# Substitutions in a nanobody directed at ribosomal protein uS8

The target was small ribosomal subunit protein uS8 from Phytoplasma.

Target sequence: MNVNPIADLLTRIRNANIMYYEKVLVPSSKLKINILEVLKKEGFIKDFRLDKKLKNILIQLKYDLTKKRAITGLKRVSKYVTIAKIPRVLNGLGIALISTSKGILTDYQALSQGVGGQVLAYIW

Starting nanobody, numbered sequentially along its chain: QLQLVESGGGLVQAGGSMRLSCAASGSISGYRMGWHRQAPGKQRELVAAIRYDPPRYDDSVKGRFTISRDNTKNTVYLQMNSLKVEDTAVYYCARLSFVPPDYLYWGQGTQVTVSS

Predicted structure:
Amino acid sequence: MNVNPIADLLTRIRNANIMYYEKVLVPSSKLKINILEVLKKEGFIKDFRLDKKLKNILIQLKYDLTKKRAITGLKRVSKYVTIAKIPRVLNGLGIALISTSKGILTDYQALSQGVGGQVLAYIW
Amino acid sequence: QLQLVESGGGLVQAGGSMRLSCAASGSISGYRMGWHRQAPGKQRELVAAIRYDPPRYDDSVKGRFTISRDNTKNTVYLQMNSLKVEDTAVYYCARLSFVPPDYLYWGQGTQVTVSS
Repeated sequence: MNVNPIADLLTRIRNANIMYYEKVLVPSSKLKINILEVLKKEGFIKDFRLDKKLKNILIQLKYDLTKKRAITGLKRVSKYVTIAKIPRVLNGLGIALISTSKGILTDYQALSQGVGGQVLAYIW
Repeated sequence: QLQLVESGGGLVQAGGSMRLSCAASGSISGYRMGWHRQAPGKQRELVAAIRYDPPRYDDSVKGRFTISRDNTKNTVYLQMNSLKVEDTAVYYCARLSFVPPDYLYWGQGTQVTVSS
């Protein structure tokens, strides 16, 4: 699995989040969809939708009424870890996004499923 | 500075239940909150975290502990059921900060002791 094609997605989300943009448009891919499913499930984004005509994904970022960002921070990382070296982010209050043989998982999911992989980002 | 004050700890027999509370001096609405614990001679470890549903739990407490929050009272709770001697620890409340370099606010902790 190649992590470099995903770096653009994570950078666009981080930059849009910093600027309080409501939406982010990115080219579609199955790997990006899998990443966005994890981010939605973990509460970091509001939603995402496929635009089949343009083969794009429209990502809806998440802010509360007081302008607090659902994503407090995002740091792009690119390192391989064994199960023993899976990182903990902010004592578990954040997550590590990890590309594994079992798919895109959080640090705690990767630990639970007994797999290592390539860390894509820390998110909190 | 935000202050977090834990309460509800004490002595309980194995198999018993206890509910911890964490009162915040400011708003917790929209912030990720957590309960951590530190047993003697061990590092502080995550027990449960909550921000938007669903909550996340350490495997050792799944099915026994429930984290919840009341944003109107700026309070986070940890309901602990089926307690084991291994749950003995100081329990700390935490809130994710938006301000680096210290990304977490911590409470002072409440002792939970489970006797067999």

Binding was never measured; all structures and outcomes described here are computed predictions.

## The three binding loops

Round 1 tested R51Y in CDR2 against the starting design, which served as the reference, and the predicted effect was detrimental. The binder's Arg51 had formed hydrogen bonds to the backbone of target Arg69 and Ala70 while resting against Ala70. With tyrosine there, the nanobody could not be placed reliably on the target. Arginine can offer several hydrogen bonds to an exposed loop backbone, a role that a rigid ring with one hydroxyl probably could not fill.

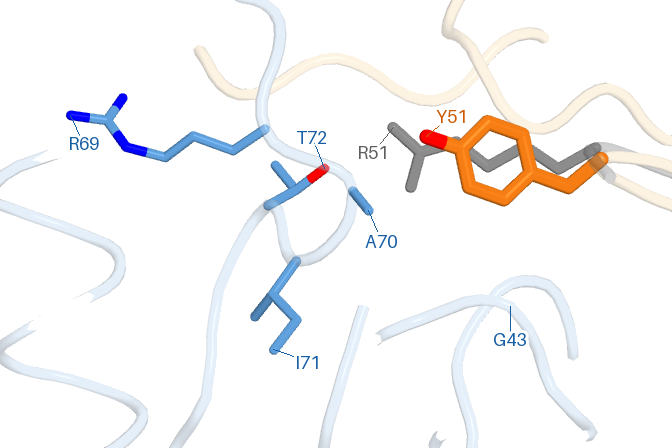
R51Y laid onto the reference pose, with the old side chain in gray, the new one in orange and target residues, including Arg69 and Ala70, in blue. Here and below, any dashes link polar atoms that lie close in one sampled model; the text counts only contacts that most of the models share.

Following P101F+L104A in round 2, the modeled complex was less stable. Of these CDR3 residues, Pro101 had made no steady contact, whereas Leu104 had lain against target Asn91 and Leu93. The variant had no dependable binding geometry. Shortening leucine to alanine plausibly removed useful nonpolar surface, but replacing proline could also have loosened the loop.

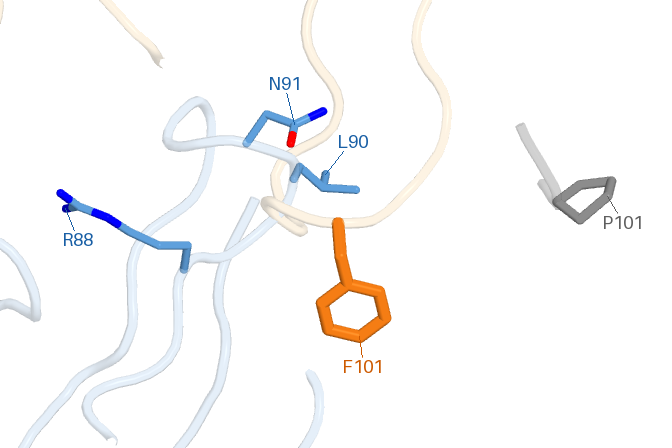
P101F laid onto the reference pose near target Arg88, Leu90 and Asn91.

In round 3, Y52N in CDR2 was predicted to lower affinity. The binder's Tyr52 had leaned on target Lys62, and the asparagine variant lacked a well-defined placement. An aromatic ring gives the hydrocarbon stem of lysine a broad face to lie on, which a small polar amide presumably could not supply.

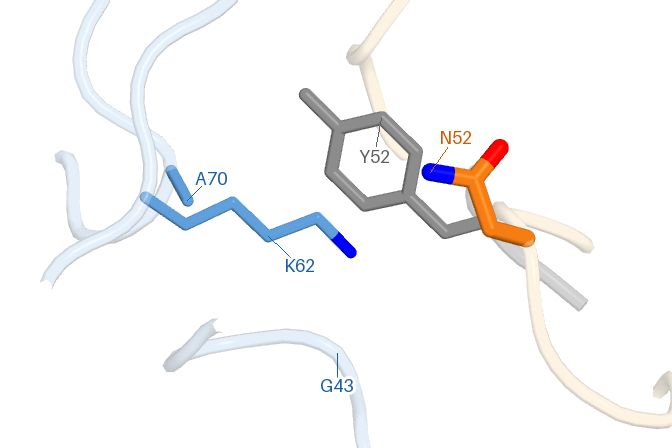
Y52N beside target Gly43, Lys62 and Ala70.

With Y52T+R56T installed in CDR2 in round 4, the nanobody was expected to be an inferior binder. The pair removed both the ring beside target Lys62 and the binder's Arg56, which had hydrogen bonded to the backbone of target Gly92 and rested on Tyr108. No trustworthy arrangement of the complex emerged. Threonine may have been too short for either role, although the two effects could not be separated.

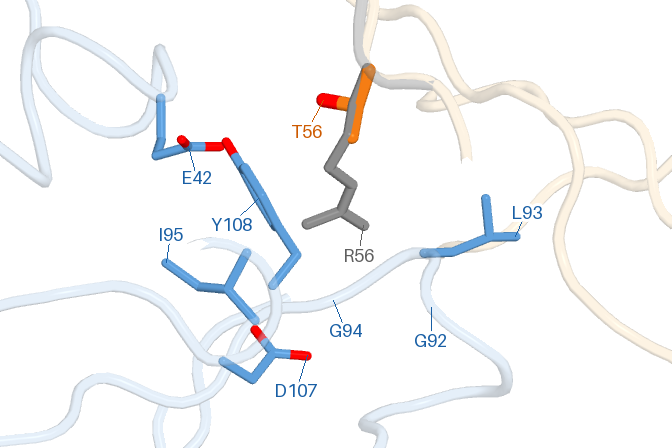
R56T laid onto the reference pose near target Glu42, Gly92, Leu93 and Tyr108.

Round 5 evaluated R32L+Y103F, and the computed verdict was unfavorable. In CDR1, Arg32 had both touched target Leu93 and hydrogen bonded to its backbone; in CDR3, Tyr103 had met target Leu90. The variant's position on the target was uncertain. Phenylalanine kept the ring, whereas leucine gave up side-chain hydrogen bonding altogether, making R32L the likelier, though unproven, cause.

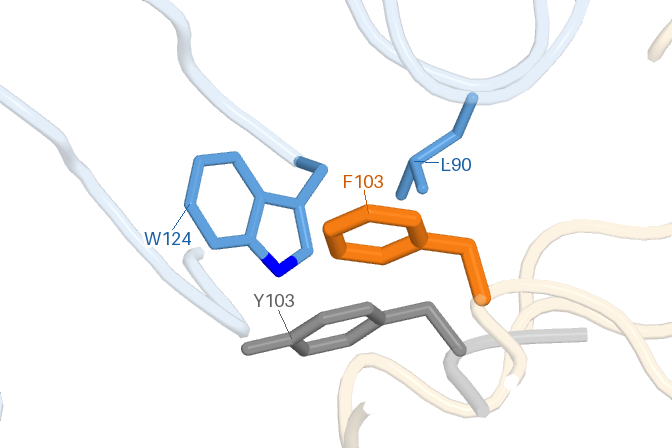
Y103F laid onto the reference pose beside target Leu90 and Trp124.

After R32I in round 6, the complex was predicted to be less stable, and its geometry was again unresolved. This time the CDR1 position was tested alone. A nonpolar side chain might seem a natural neighbor for target Leu93, but the result suggested that arginine's reach or polar tip mattered more. The starting design remained the reference.

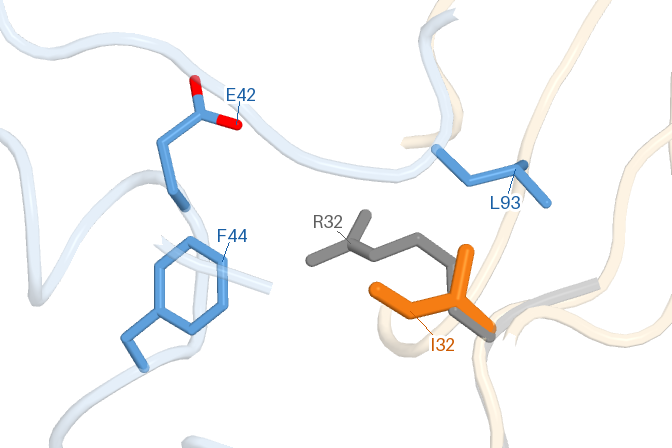
R32I laid onto the reference pose near target Glu42, Phe44 and Leu93.

## CDR2 and the target loop from Lys62 to Ala70

In round 7, Y52W was computed to raise affinity, and the variant became the reference. Where the binder's Tyr52 had rested on target Lys62, Trp52 also reached Asp64 and Ala70. Elsewhere, binder Leu96 gained contact with target Leu90. The larger indole ring probably suited this loop because it could cover the nonpolar parts of several residues at once.

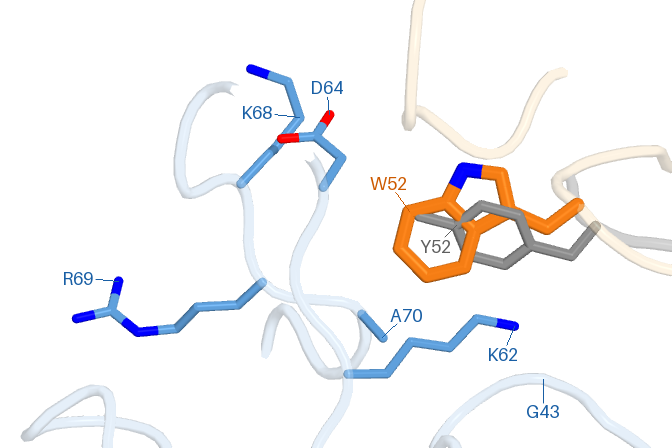
Y52W among target Lys62, Asp64, Lys68, Arg69 and Ala70.

With D53G installed in round 8, the nanobody was predicted to be a superior binder, and the substitution was carried forward. Asp53 in CDR2 had formed a salt bridge with target Lys62, while glycine made no lasting contact. However, the neighboring Trp52 now reached target Arg69, and binder Asp59 gained a hydrogen bond to target Ser112. Glycine's backbone freedom may have let CDR2 settle in a way that outweighed the lost charge pair.

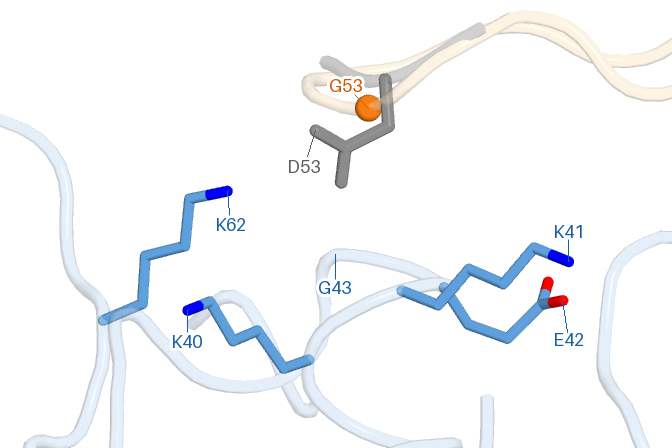
D53G near target Lys41, Glu42, Gly43 and Lys62.

## CDR3 and the surrounding positions

Round 9 assessed F98L+D102V in CDR3; the predicted effect was beneficial, and both substitutions entered the reference. Leu98 kept the contacts that phenylalanine had made with target Lys68 and Thr72. Asp102 had had no steady partner, but Val102 settled against target Leu90 and Trp124. Binder Tyr103 lost its contact with Leu90, and binder Arg56 gained a hydrogen bond to the backbone of target Leu93. Matching valine to a hydrophobic patch was a plausible explanation, although neither substitution was tested alone.

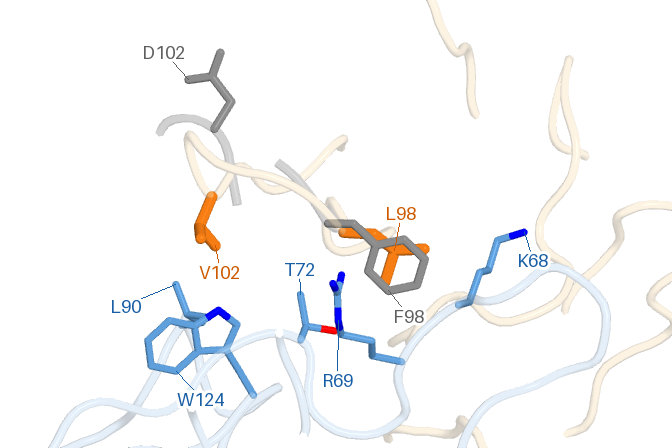
F98L+D102V with target Lys68, Thr72, Leu90 and Trp124.

Following M33F in round 10, the modeled complex was about equally stable, so the reference stood. Methionine and phenylalanine alike only grazed target Leu93 from this CDR1 position. Binder Ser29 gained a backbone hydrogen bond to target Lys68. Against this, binder Arg56 lost its salt bridge to target Glu42 and its hydrogen bond to Leu93, and binder Leu104 left target Leu90. These indirect changes may have roughly canceled.

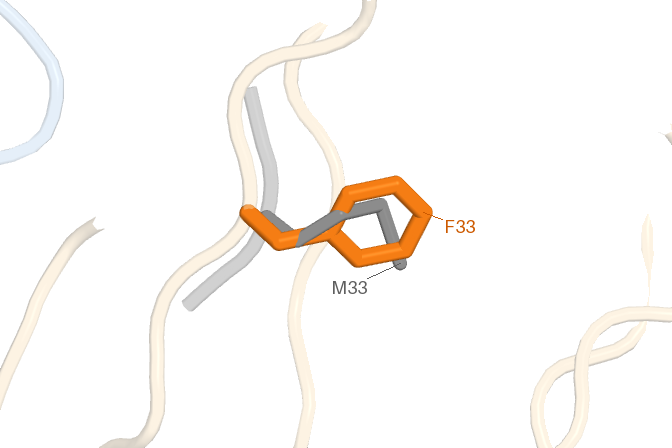
M33F, with no target residue close enough to be drawn.

In round 11, A94P was predicted to lower affinity sharply. Ala94, at the base of CDR3, had only brushed target Leu93, and proline made no steady contact. Binder Trp52 and Leu98 both lost touch with target Lys68, and binder Arg56 lost its bond to the Leu93 backbone. New contacts, from binder Arg32 to target Glu42 and binder Leu46 to target Leu93, evidently did not compensate. Proline lacks a backbone amide hydrogen and may have distorted the strand leading into CDR3.

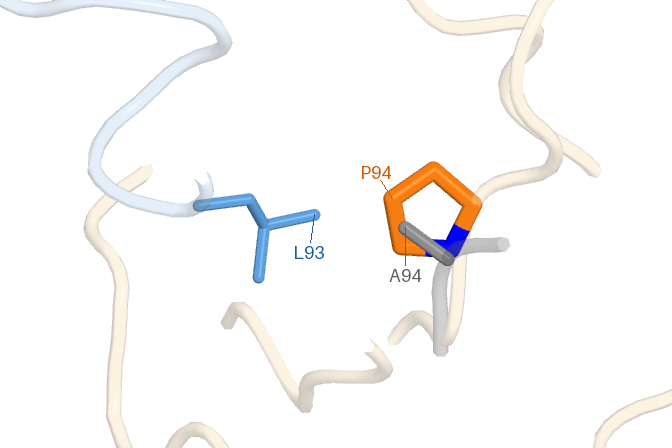
A94P near target Leu93.

Carrying Y103S in round 12, the nanobody was expected to be a roughly equivalent binder, and the reference was unchanged. Neither tyrosine nor serine engaged the target steadily, and the only loss was the contact of binder Leu104 with target Leu90. With binder Val102 now covering Leu90, the ring at position 103 appeared dispensable.

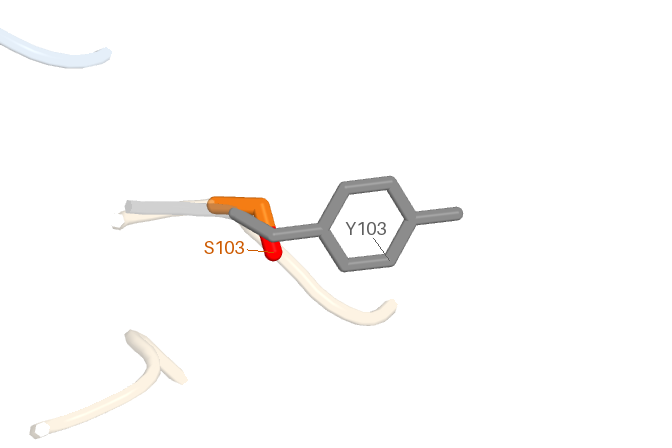
Y103S, with no target residue near enough to appear.

Round 13 examined R32Y+W52R, and the computed effect was strongly detrimental. Binder Arg32 had lain against target Phe44 and Leu93 and bonded to the Leu93 backbone, while Trp52 had spanned target Lys62 to Asp64 and Lys68 to Ala70. The variant adopted no credible binding mode. Placing arginine among the target's Lys62, Lys68 and Arg69 could have added charge repulsion to the loss of the indole, but R32Y may have contributed too.

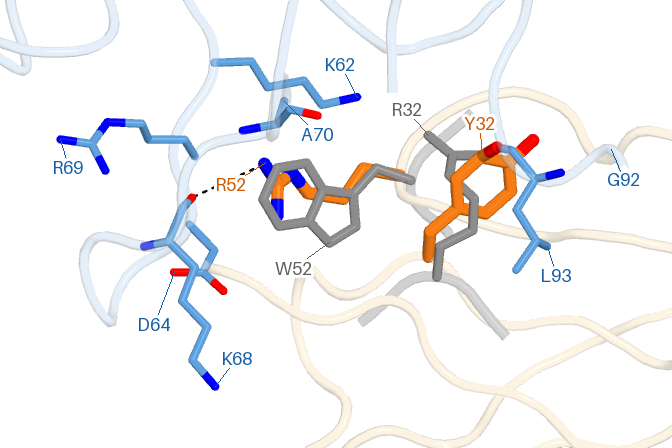
R32Y+W52R with target Lys62, Asp64, Lys68, Arg69 and Leu93.

After L98I in round 14, the predicted stability of the complex was about the same, and the reference kept leucine. In this CDR3 position, isoleucine retained the contact with target Lys68 but not that with Thr72. The site seemed tolerant of different branching in a nonpolar side chain of the same size.

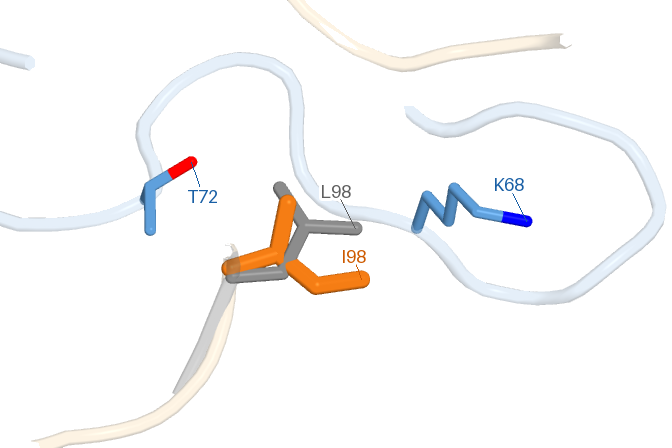
L98I beside target Lys68 and Thr72.

In round 15, M33F+Y103S was computed to raise affinity, and the pair joined the reference. Binder Phe33 still only skimmed target Leu93, and Ser103 lightly touched target Leu90. Binder Ser29 gained a backbone hydrogen bond to target Lys68, and binder Arg51 a salt bridge with target Glu42. Binder Arg32 left target Phe44 and Leu93 to hydrogen bond with Thr72. Each substitution had been neutral alone in the same reference, so the benefit belonged to the combination. Their direct contacts did not explain it, though a shift in the loops might have.

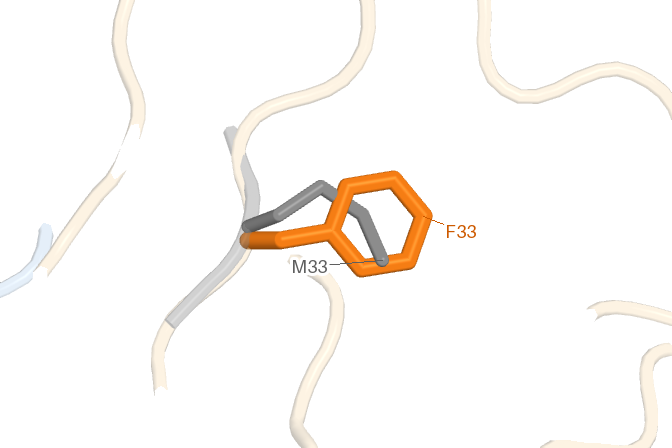
M33F from the paired variant, with no target residue within drawing distance.

## The surfaces facing target Leu93 and Lys68

With G34V+L104S installed in round 16, the nanobody was predicted to be a far inferior binder. Gly34 in CDR1 had scarcely reached target Leu93, whereas valine pressed against Gly92 and Leu93. In CDR3, serine kept only glancing contact where Leu104 had rested on target Asn91 and Leu93. Binder Trp52 lost its backbone hydrogen bond to target Lys62, although binder His36, Leu46 and Arg56 gained contacts with target Asn91, Tyr108 and Glu42, respectively. Crowding by valine, the loss of leucine's packing, or both could have been responsible.

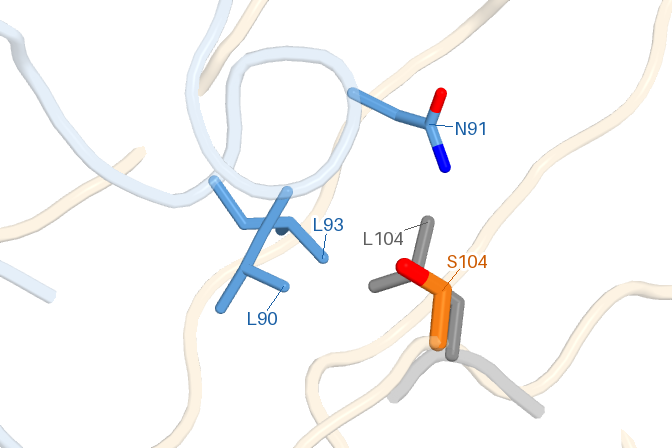
L104S beside target Leu90, Asn91 and Leu93.

Round 17 tested W52Y in CDR2, and the predicted verdict was unfavorable. Tyrosine still met target Lys62, Asp64 and Ala70, and added a hydrogen bond to Asp64. It gave up Tyr63, Lys68, Arg69 and the backbone hydrogen bond to Lys62. Binder Arg32 moved from target Thr72 back to Leu93, which binder His36 also touched. As in round 7, tryptophan's broad coverage appeared to matter, here more than a new polar bond.

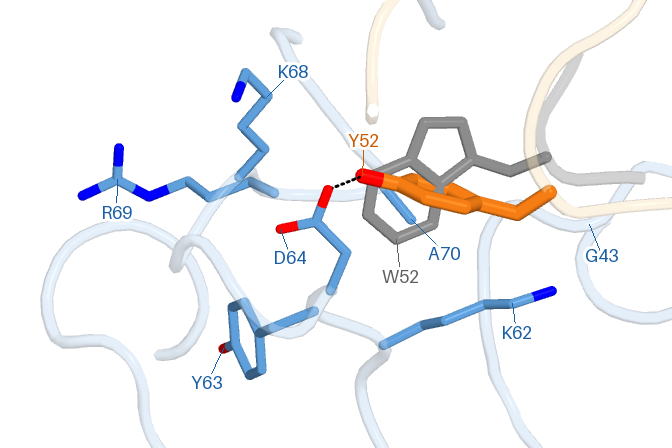
W52Y among target Lys62, Tyr63, Asp64, Lys68, Arg69 and Ala70.

Following L98T+L104N in CDR3 in round 18, the modeled complex was less stable. Thr98 lost target Lys68 and only grazed Thr72. Asn104 exchanged leucine's packing against target Asn91 and Leu93 for hydrogen bonds to Asn91 and the Leu90 backbone. Binder Arg32 and His36 shifted as in round 17, Arg51 lost its salt bridge, and Trp52 lost its backbone hydrogen bond. Polar groups must shed water to bind, so the new bonds may not have repaid the lost nonpolar contact; neither substitution could be blamed alone.

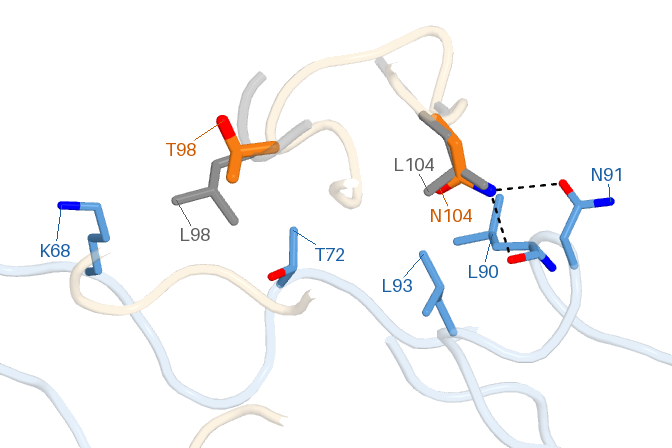
L98T+L104N with target Lys68, Thr72, Leu90, Asn91 and Leu93.

## The interface as a whole

The highest-ranked design was the reference from round 15, which carried M33F+Y52W+D53G+F98L+D102V+Y103S. It was predicted to bind far better than the starting nanobody, and its interface was modeled with confidence.

Final sequence: QLQLVESGGGLVQAGGSMRLSCAASGSISGYRFGWHRQAPGKQRELVAAIRWGPPRYDDSVKGRFTISRDNTKNTVYLQMNSLKVEDTAVYYCARLSLVPPVSLYWGQGTQVTVSS

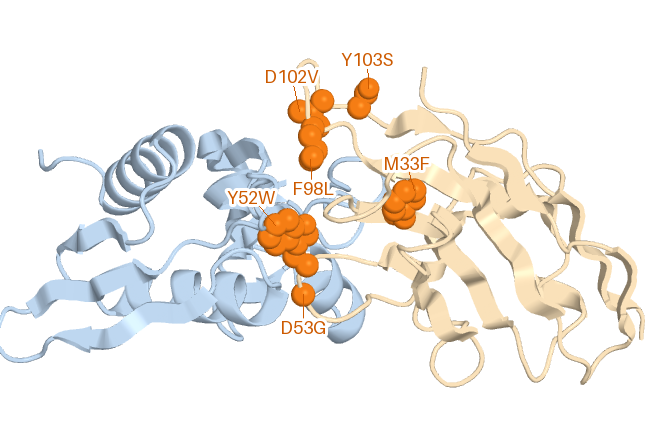
The final complex, with the target in pale blue, the binder in pale orange and side chains that differ from the start as orange spheres.

The predictions favored a binder that covered two regions of uS8. Against the target loop from Lys62 to Ala70, they favored tryptophan at binder position 52, a flexible glycine at 53, and a nonpolar residue such as leucine or isoleucine at 98, which joined binder Tyr31 against target Lys68. Against target Leu90, Leu93 and Trp124, they favored aliphatic side chains in CDR3: Leu96, Val102 and Leu104. The evidence for the last two came only from paired substitutions, and Leu96 was never varied.

Around these patches, the preferred design kept long polar side chains, with binder Arg32, Arg51 and Arg56 meeting target Thr72, Glu42 and the Gly92 backbone, respectively. Binder Phe33 and Ser103 helped only together. The predictions argued against smaller side chains at 52, isoleucine at 32, tyrosine at 51 and proline at 94. Less conclusively, they also disfavored added bulk at 34, threonine at 56, and small or polar replacements for the leucines at 98 and 104.